The target is a bacterial esterase.

Target sequence: MTNTPFEHVLIEELIPFIDANYRTLAGQPHRAMSGLSMGGAFTHGITLAHLDKFAYIGMFSGGSIASSEIKDMADFKKKVKLVFVGYGSRENGAAGKANVEELKRAGVNAVYYESPLTAHEWLSWRRHLHEFAPLLFQGK

Starting binder sequence: DDDDDDEDEEDYFEENLEEWLEALLEAAELLLGNHPDDEDDYEELLPIAEAQFRLYKKLAAEGDDEDMMPFFFILFAPKD

A model of the two together, with the target as the first chain:
Amino acid sequence: MTNTPFEHVLIEELIPFIDANYRTLAGQPHRAMSGLSMGGAFTHGITLAHLDKFAYIGMFSGGSIASSEIKDMADFKKKVKLVFVGYGSRENGAAGKANVEELKRAGVNAVYYESPLTAHEWLSWRRHLHEFAPLLFQGK
Amino acid sequence: DDDDDDEDEEDYFEENLEEWLEALLEAAELLLGNHPDDEDDYEELLPIAEAQFRLYKKLAAEGDDEDMMPFFFILFAPKD
């Protein structure tokens, strides 16, 4: 999902504000976007439309990226350092898992995480984020 | 015993926002753990989390459908 109030505020307001005012590294290699449920679907659309802004993509209990959606795989691999897809074992994550396997075959650093015995709920989403965050910004 | 009535939808948004903030702060602490130079300095964590929290409050005040608000975690690499 793209061209939403969240997309506008994120790209045109939040990112420039953080880059200008806080002790963070600016630039695409130093940003991660993730979202949960509907936010995962928004993350899917926003990151694919703004590969020049985000190097790490996390979709938690909502969304994944099919390799067929990537117009220029070589460029994608240059820009994107991680695609993370997480689902609880009591959700329907099979399509997301299959998409991660396709991305791996194409040479993308992609990870599928299954949260044990959890459904569409904060326990899943907190676990996804807890697994995602340590993978970010490893100086590579 | 049980006097909760019909305030669940407004409480629902605030409770999700609270869970979101806690999750975001935990993630930020994990990021600092990957940079062991200054593990106790919340001054780098709080501005990032606060900016995103203000974004959600702004969007909630402008929107009519708080129950459908998507939640994001935007993470930024900290300077040394």
């Amino acid at each position: 999902m793209t061209n939403t109030p969240f997309e506008h505020v994120l790209i045109e307001e939040l990112i420039p504000f953080i880059d200008a005012n806080y002790r963070t590294l600016a630039g695409q290699p130093h940003r991660a976007m993730s979202g949960l449920s509907m936010g995962g679907a928004f993350t899917h659309g926003i990151t694919l439309a703004h590969l020049d802004k985000f190097a790490y993509i996390g979709m938690f209990s909502g969304g994944s990226i099919a390799s067929s959606e990537i117009k220029d795989m070589a460029d994608f691999k240059k820009k994107v350092k991680l695609v993370f897809v997480g689902y609880g074992s009591r959700e329907n994550g099979a399509a997301g898992k299959a998409n991660v396997e396709e991305l791996k075959r194409a040479g993308v650093n992609a990870v599928y995480y299954e949260s044990p015995l959890t459904a569409h709920e904060w326990l899943s989403w907190r676990r996804h984020l807890h697994e995602f965050a340590p993978l970010l910004f490893q100086g590579k | 015993d049980d006097d909760d009535d019909d305030e669940d939808e407004e409480d629902y948004f605030e409770e999700n926002l609270e869970e979101w903030l806690e999750a975001l702060l935990e993630a930020a602490e994990l990021l600092l753990g990957n940079h062991p130079d200054d593990e106790d300095d919340y001054e780098e964590l709080l501005p990032i989390a606060e900016a995103q929290f203000r974004l959600y409050k702004k969007l909630a005040a402008e929107g009519d459908d708080e129950d459908m608000m998507p939640f994001f975690f935007i993470l930024f690499a900290p300077k040394d």

All structures and effects described here come from computation, and none has been measured experimentally.

## Mutant 1: Phe76Tyr

Phe76, on the binder's strand, lies against target Ile15, Ile18, Thr24 and Arg31. Tyrosine is predicted to be tolerated, and the working design is unchanged. Its hydroxyl allows hydrogen bonds to target Asp19 and Arg31, but the Ile15 contact is lost, so the gain and loss may cancel.

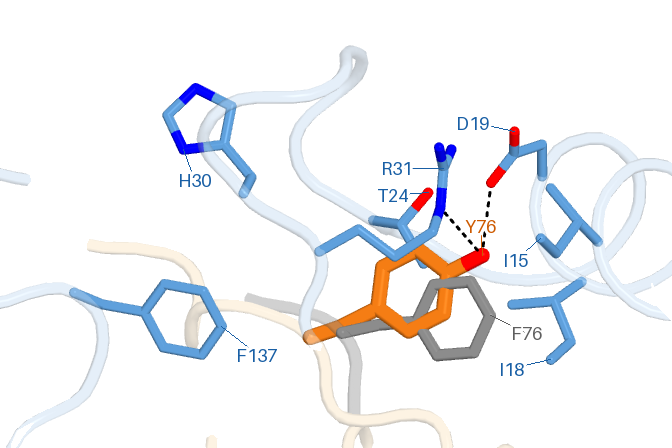
Phe76Tyr near target Ile15, Ile18, Asp19 and Arg31, with the old side chain gray, the new one orange and target residues blue. Only one of the repeated predictions is pictured each time, with dashes for its possible hydrogen bonds; some don't hold up in repeat predictions, and the text doesn't count them.

## Mutant 2: Ala23Glu

Ala23, in the binder's first helix, only grazes target Trp122, Arg126 and Leu129. The mutant ranks far lower. Glutamate forms a salt bridge with target Arg126, but binder Glu22 loses its own. The larger, charged side chain probably crowds an arginine already served by nearby glutamates.

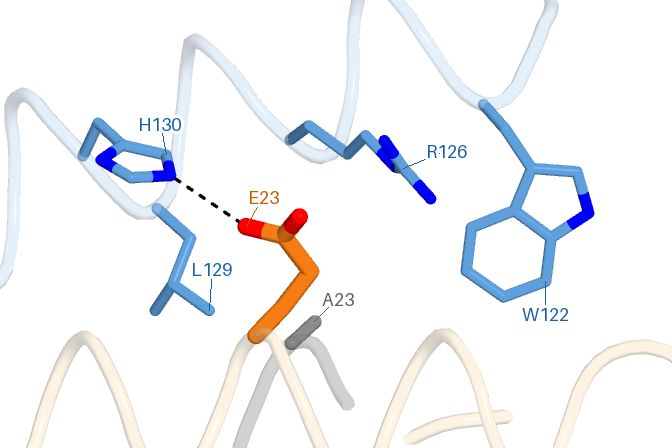
Ala23Glu with target Trp122, Arg126 and Leu129.

## Mutant 3: Phe73Lys

Binder Phe73 pairs its backbone with target Ser34 and rests its ring against target Leu36, Phe60, Trp122 and Leu129. Lysine is predicted to be severely damaging. No reliable bound arrangement emerges, plausibly because a charge is being forced into a hydrophobic site.

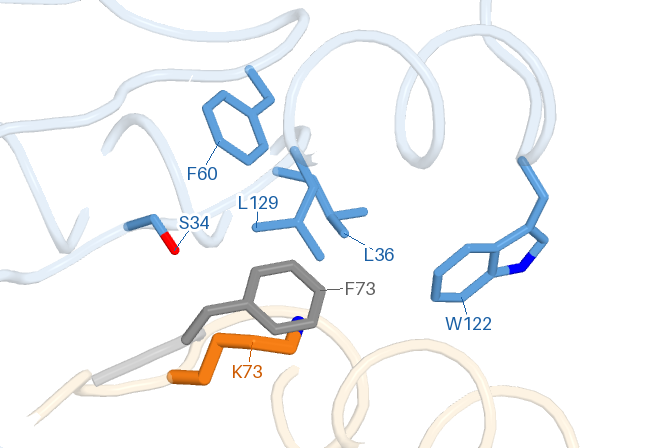
Phe73Lys with target Leu36, Phe60, Trp122 and Leu129.

## Mutant 4: Ala77Leu

Ala77, just past the binder's strand, makes backbone hydrogen bonds to target Leu25 and His30 and touches both, along with target Phe137. Predicted binding is weaker with leucine. It keeps the same partners, so its own contacts do not explain the decline, though the space may be tight.

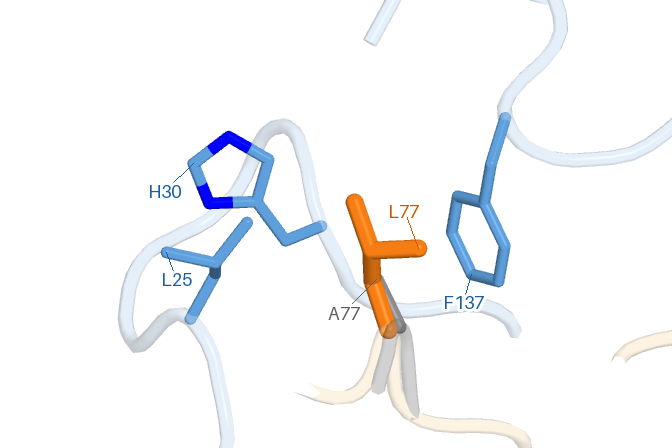
Ala77Leu with target Leu25, His30 and Phe137.

## Mutant 5: Phe72Leu

Phe72, on the binder's strand, contacts target Phe6, Met33, Gly39 and Phe42. The leucine mutant ranks about level with the working design and is not kept. Of those partners it retains only Met33 and Gly39, which suggests that the aromatic ring is dispensable.

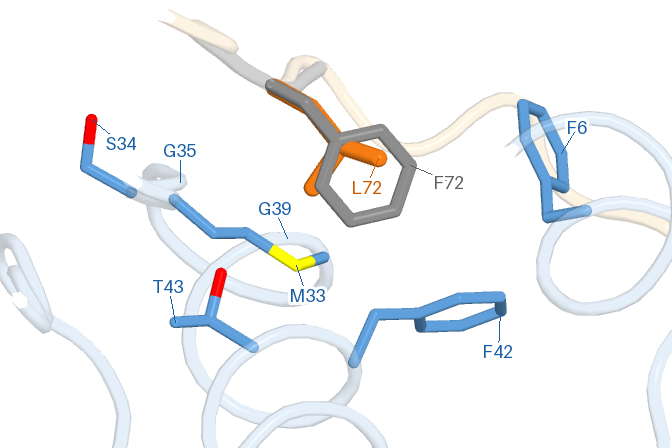
Phe72Leu with target Phe6, Met33, Gly39 and Phe42.

## Mutant 6: Leu75Ile

Binder Leu75 pairs its backbone with target Ala32, and its side chain meets target Leu136. The mutant is expected to be a weaker binder. Isoleucine preserves both interactions and also reaches target Phe137. The contacts offer no clear cause, but branching next to the backbone may fit poorly here.

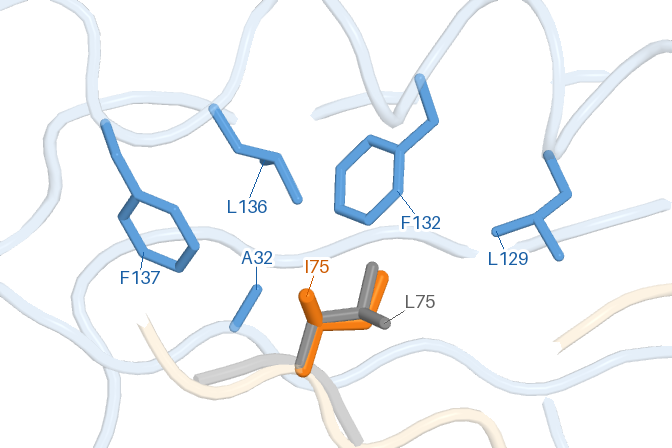
Leu75Ile with target Ala32, Leu136 and Phe137.

## Mutant 7: Lys79His

Lys79, in the binder's tail, makes a backbone hydrogen bond to target Arg23 and lies along target Arg23, Thr24 and Leu25. Histidine leaves predicted binding essentially unchanged and is not adopted. It gives up Thr24 but keeps the backbone bond, which probably matters more than the side chain.

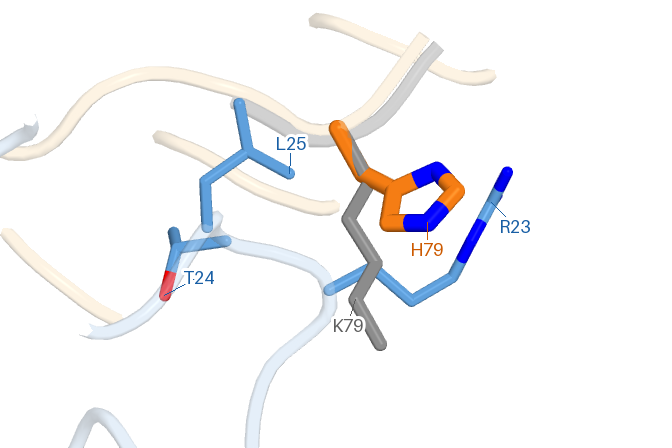
Lys79His with target Arg23, Thr24 and Leu25.

## Mutant 8: Phe71Tyr

Binder Phe71, just before the strand, meets target Leu36 through both a backbone hydrogen bond and its ring. Tyrosine is predicted to be tolerated, without displacing the working design. It holds these interactions and adds target Trp122, so there appears to be room for a hydroxyl but little benefit.

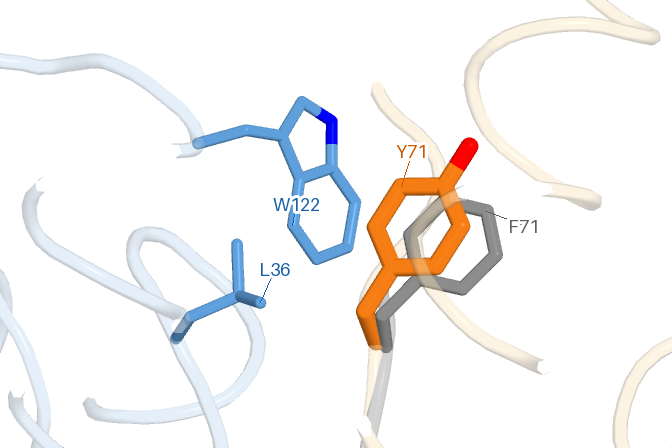
Phe71Tyr with target Leu36 and Trp122.

## Mutant 9: Phe72Met

Methionine replaces the binder ring that touches target Phe6, Met33, Gly39 and Phe42. The mutant ranks much the same, and phenylalanine stays. The flexible chain loses Gly39 and extends to target Leu10 and Ile46, apparently exchanging one adequate hydrophobic fit for another.

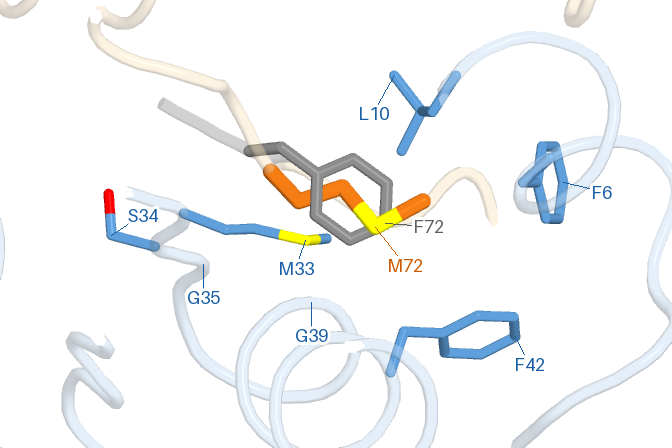
Phe72Met with target Phe6, Leu10, Met33 and Phe42.

## Mutant 10: Ala27Arg

Ala27, in the binder's first helix, sits against target Leu129. With arginine, predicted binding is much weaker. The new side chain leaves Leu129, hydrogen bonds to target His130 and touches target Ala133, while binder Leu30 loses both of those partners. The long, charged residue likely disrupts the close fit of the helix.

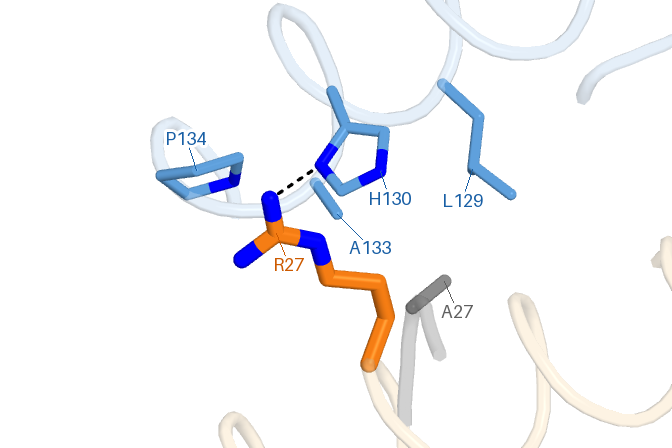
Ala27Arg with target Leu129, His130 and Ala133.

## Mutant 11: Gln52Phe

Gln52, in the binder's second helix, touches target Leu14. The mutation is predicted to be neutral and is not carried forward. Phenylalanine finds no consistent partner on the target, suggesting that the original contact contributes little.

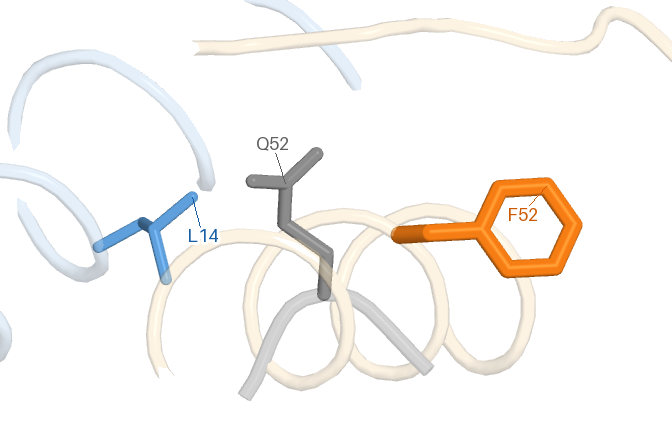
Gln52Phe with target Leu14.

## Mutant 12: Phe72Val

Valine shortens the binder side chain that spans target Phe6, Met33, Gly39 and Phe42. The mutation is predicted to be advantageous, and this mutant becomes the working design.

Valine gives up Phe42, keeps the other partners and adds target Gly35. Elsewhere, binder Asp41 gains a salt bridge to target Arg23 and binder Glu44 a hydrogen bond to its backbone, although a few other contacts lapse. Since leucine and methionine make no difference, hydrophobicity alone seems insufficient. Valine is compact and favors strand geometry, which may seat the strand better beside the target's glycines.

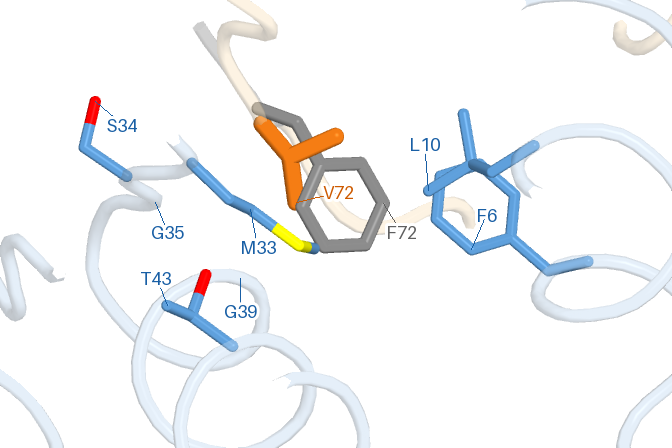
Phe72Val with target Phe6, Met33, Gly35 and Gly39.

## Mutant 13: Ala23Glu

In the Val72 design, binder Ala23 still makes only marginal contact with target Trp122, Arg126 and Leu129. Glutamate is again predicted to be severely damaging. This time it presses against Arg126 without a salt bridge, and binder Glu22 once more loses its bridge. Both results point to crowding, whether or not the new charge is paired.

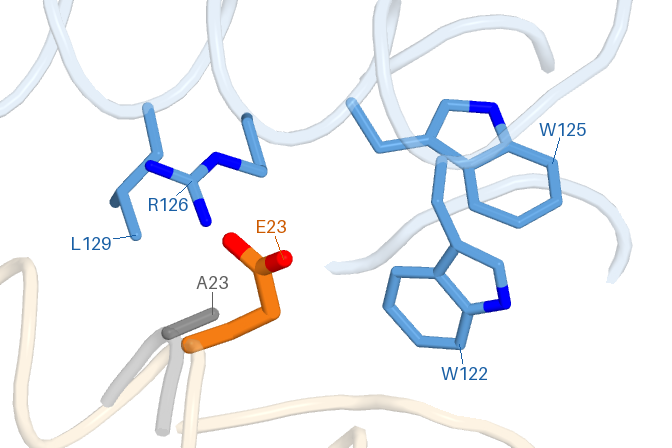
Ala23Glu with target Trp122, Trp125, Arg126 and Leu129.

## Mutant 14: Ala51Thr

Ala51, in the binder's second helix, lightly brushes target Ile18 and Tyr22. The threonine mutant is expected to bind about as well and is not retained. It contacts target Phe17 and Ile18 and hydrogen bonds to Tyr22. Threonine's poorer fit to helical geometry may offset these gains.

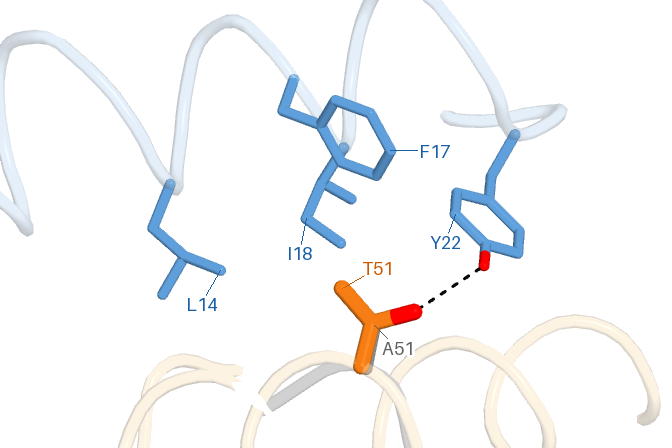
Ala51Thr with target Phe17, Ile18 and Tyr22.

## Mutant 15: Ala27Val

Valine enlarges binder Ala27, whose partner is target Leu129. The ranking hardly moves, so alanine remains. Unlike arginine, valine keeps the Leu129 contact, implying that the site accepts a little more bulk if it is compact and nonpolar.

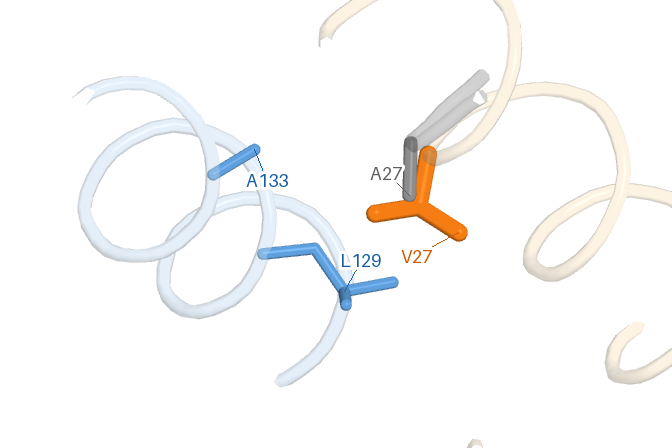
Ala27Val with target Leu129 and Ala133.

## Mutant 16: Leu75Ile

In the working design, binder Leu75 pairs with the backbone of target Ala32 and touches target Phe132, Leu136 and Phe137. The mutant ranks far lower. Isoleucine loses Phe132, and target Arg23 loses a salt bridge to binder Asp41 and a hydrogen bond to binder Lys79. Together with the earlier isoleucine mutant, this suggests that leucine's shape matters, and that the branching which suits binder position 72 does not suit the whole strand.

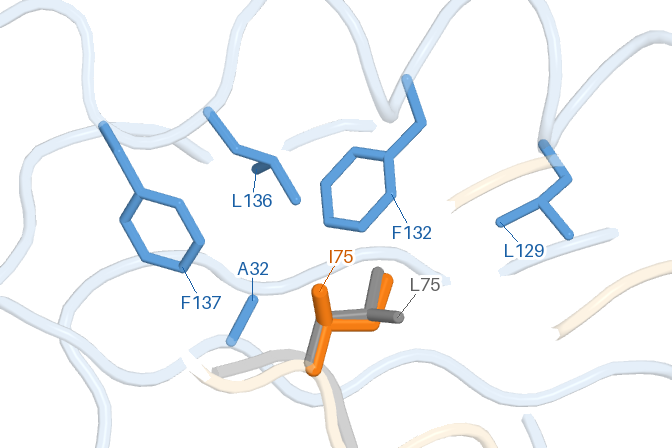
Leu75Ile with target Phe132, Leu136 and Phe137.

## Mutant 17: Trp20Phe

Trp20, in the binder's first helix, lies against target Trp122. Predicted binding is stronger with phenylalanine, and the mutation joins Val72 in the working design. The smaller ring scarcely reaches Trp122, and binder Phe73 and Leu75 also shed some contacts, so added contact does not explain the gain. Less bulk may let the helix settle more comfortably.

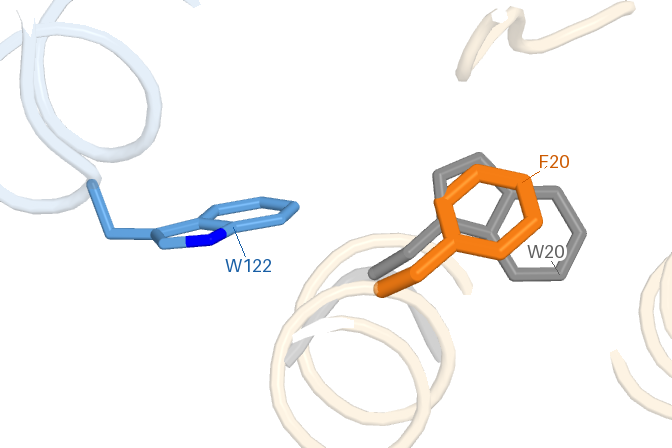
Trp20Phe with target Trp122.

## Final design

The highest-ranking design is Trp20Phe+Phe72Val. It is expected to be a much stronger binder than the starting design, and its interface is modelled with confidence.

Final binder sequence: DDDDDDEDEEDYFEENLEEFLEALLEAAELLLGNHPDDEDDYEELLPIAEAQFRLYKKLAAEGDDEDMMPFVFILFAPKD

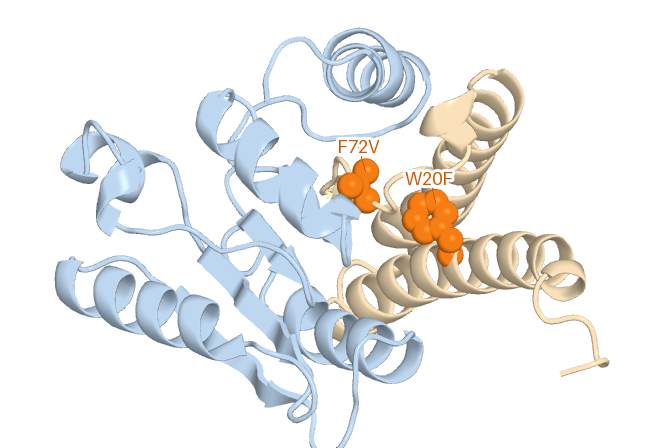
The final complex, with the target pale blue, the binder pale orange and the Trp20Phe and Phe72Val side chains as orange spheres.

## What the predictions favor

The predictions favor a binder strand that pairs with the target's strand. Binder positions 71, 73 and 75 make backbone hydrogen bonds to target Leu36, Ser34 and Ala32, and positions 77 and 79 continue the pairing with target His30, Leu25 and Arg23. Along this stretch, the preferred side chains are compact valine at 72, phenylalanine rather than lysine at 73, leucine rather than isoleucine at 75, and alanine rather than leucine at 77. Binder Ile74, which is never varied, covers target Leu10, Leu14, Ile15 and Met33. Either phenylalanine or tyrosine serves at 71 and 76, and either lysine or histidine at 79.

The binder's first helix supplies Glu19, Glu22 and Glu26 to target Arg126, and Leu30 and Leu31 to the surface from target His130 to Phe137. This helix does best with restrained bulk: phenylalanine rather than tryptophan at 20, alanine at 23, and alanine or valine at 27. The second helix covers target Leu14, Ile18 and Tyr22 and offers Asp41 to target Arg23, with the mutations at 51 and 52 making little difference.

The changes most strongly disfavored are charged side chains at binder positions 23, 27 and 73, along with isoleucine at 75. Extra hydrogen bonds or salt bridges do not by themselves improve predicted binding, and both retained mutations make a hydrophobic side chain smaller.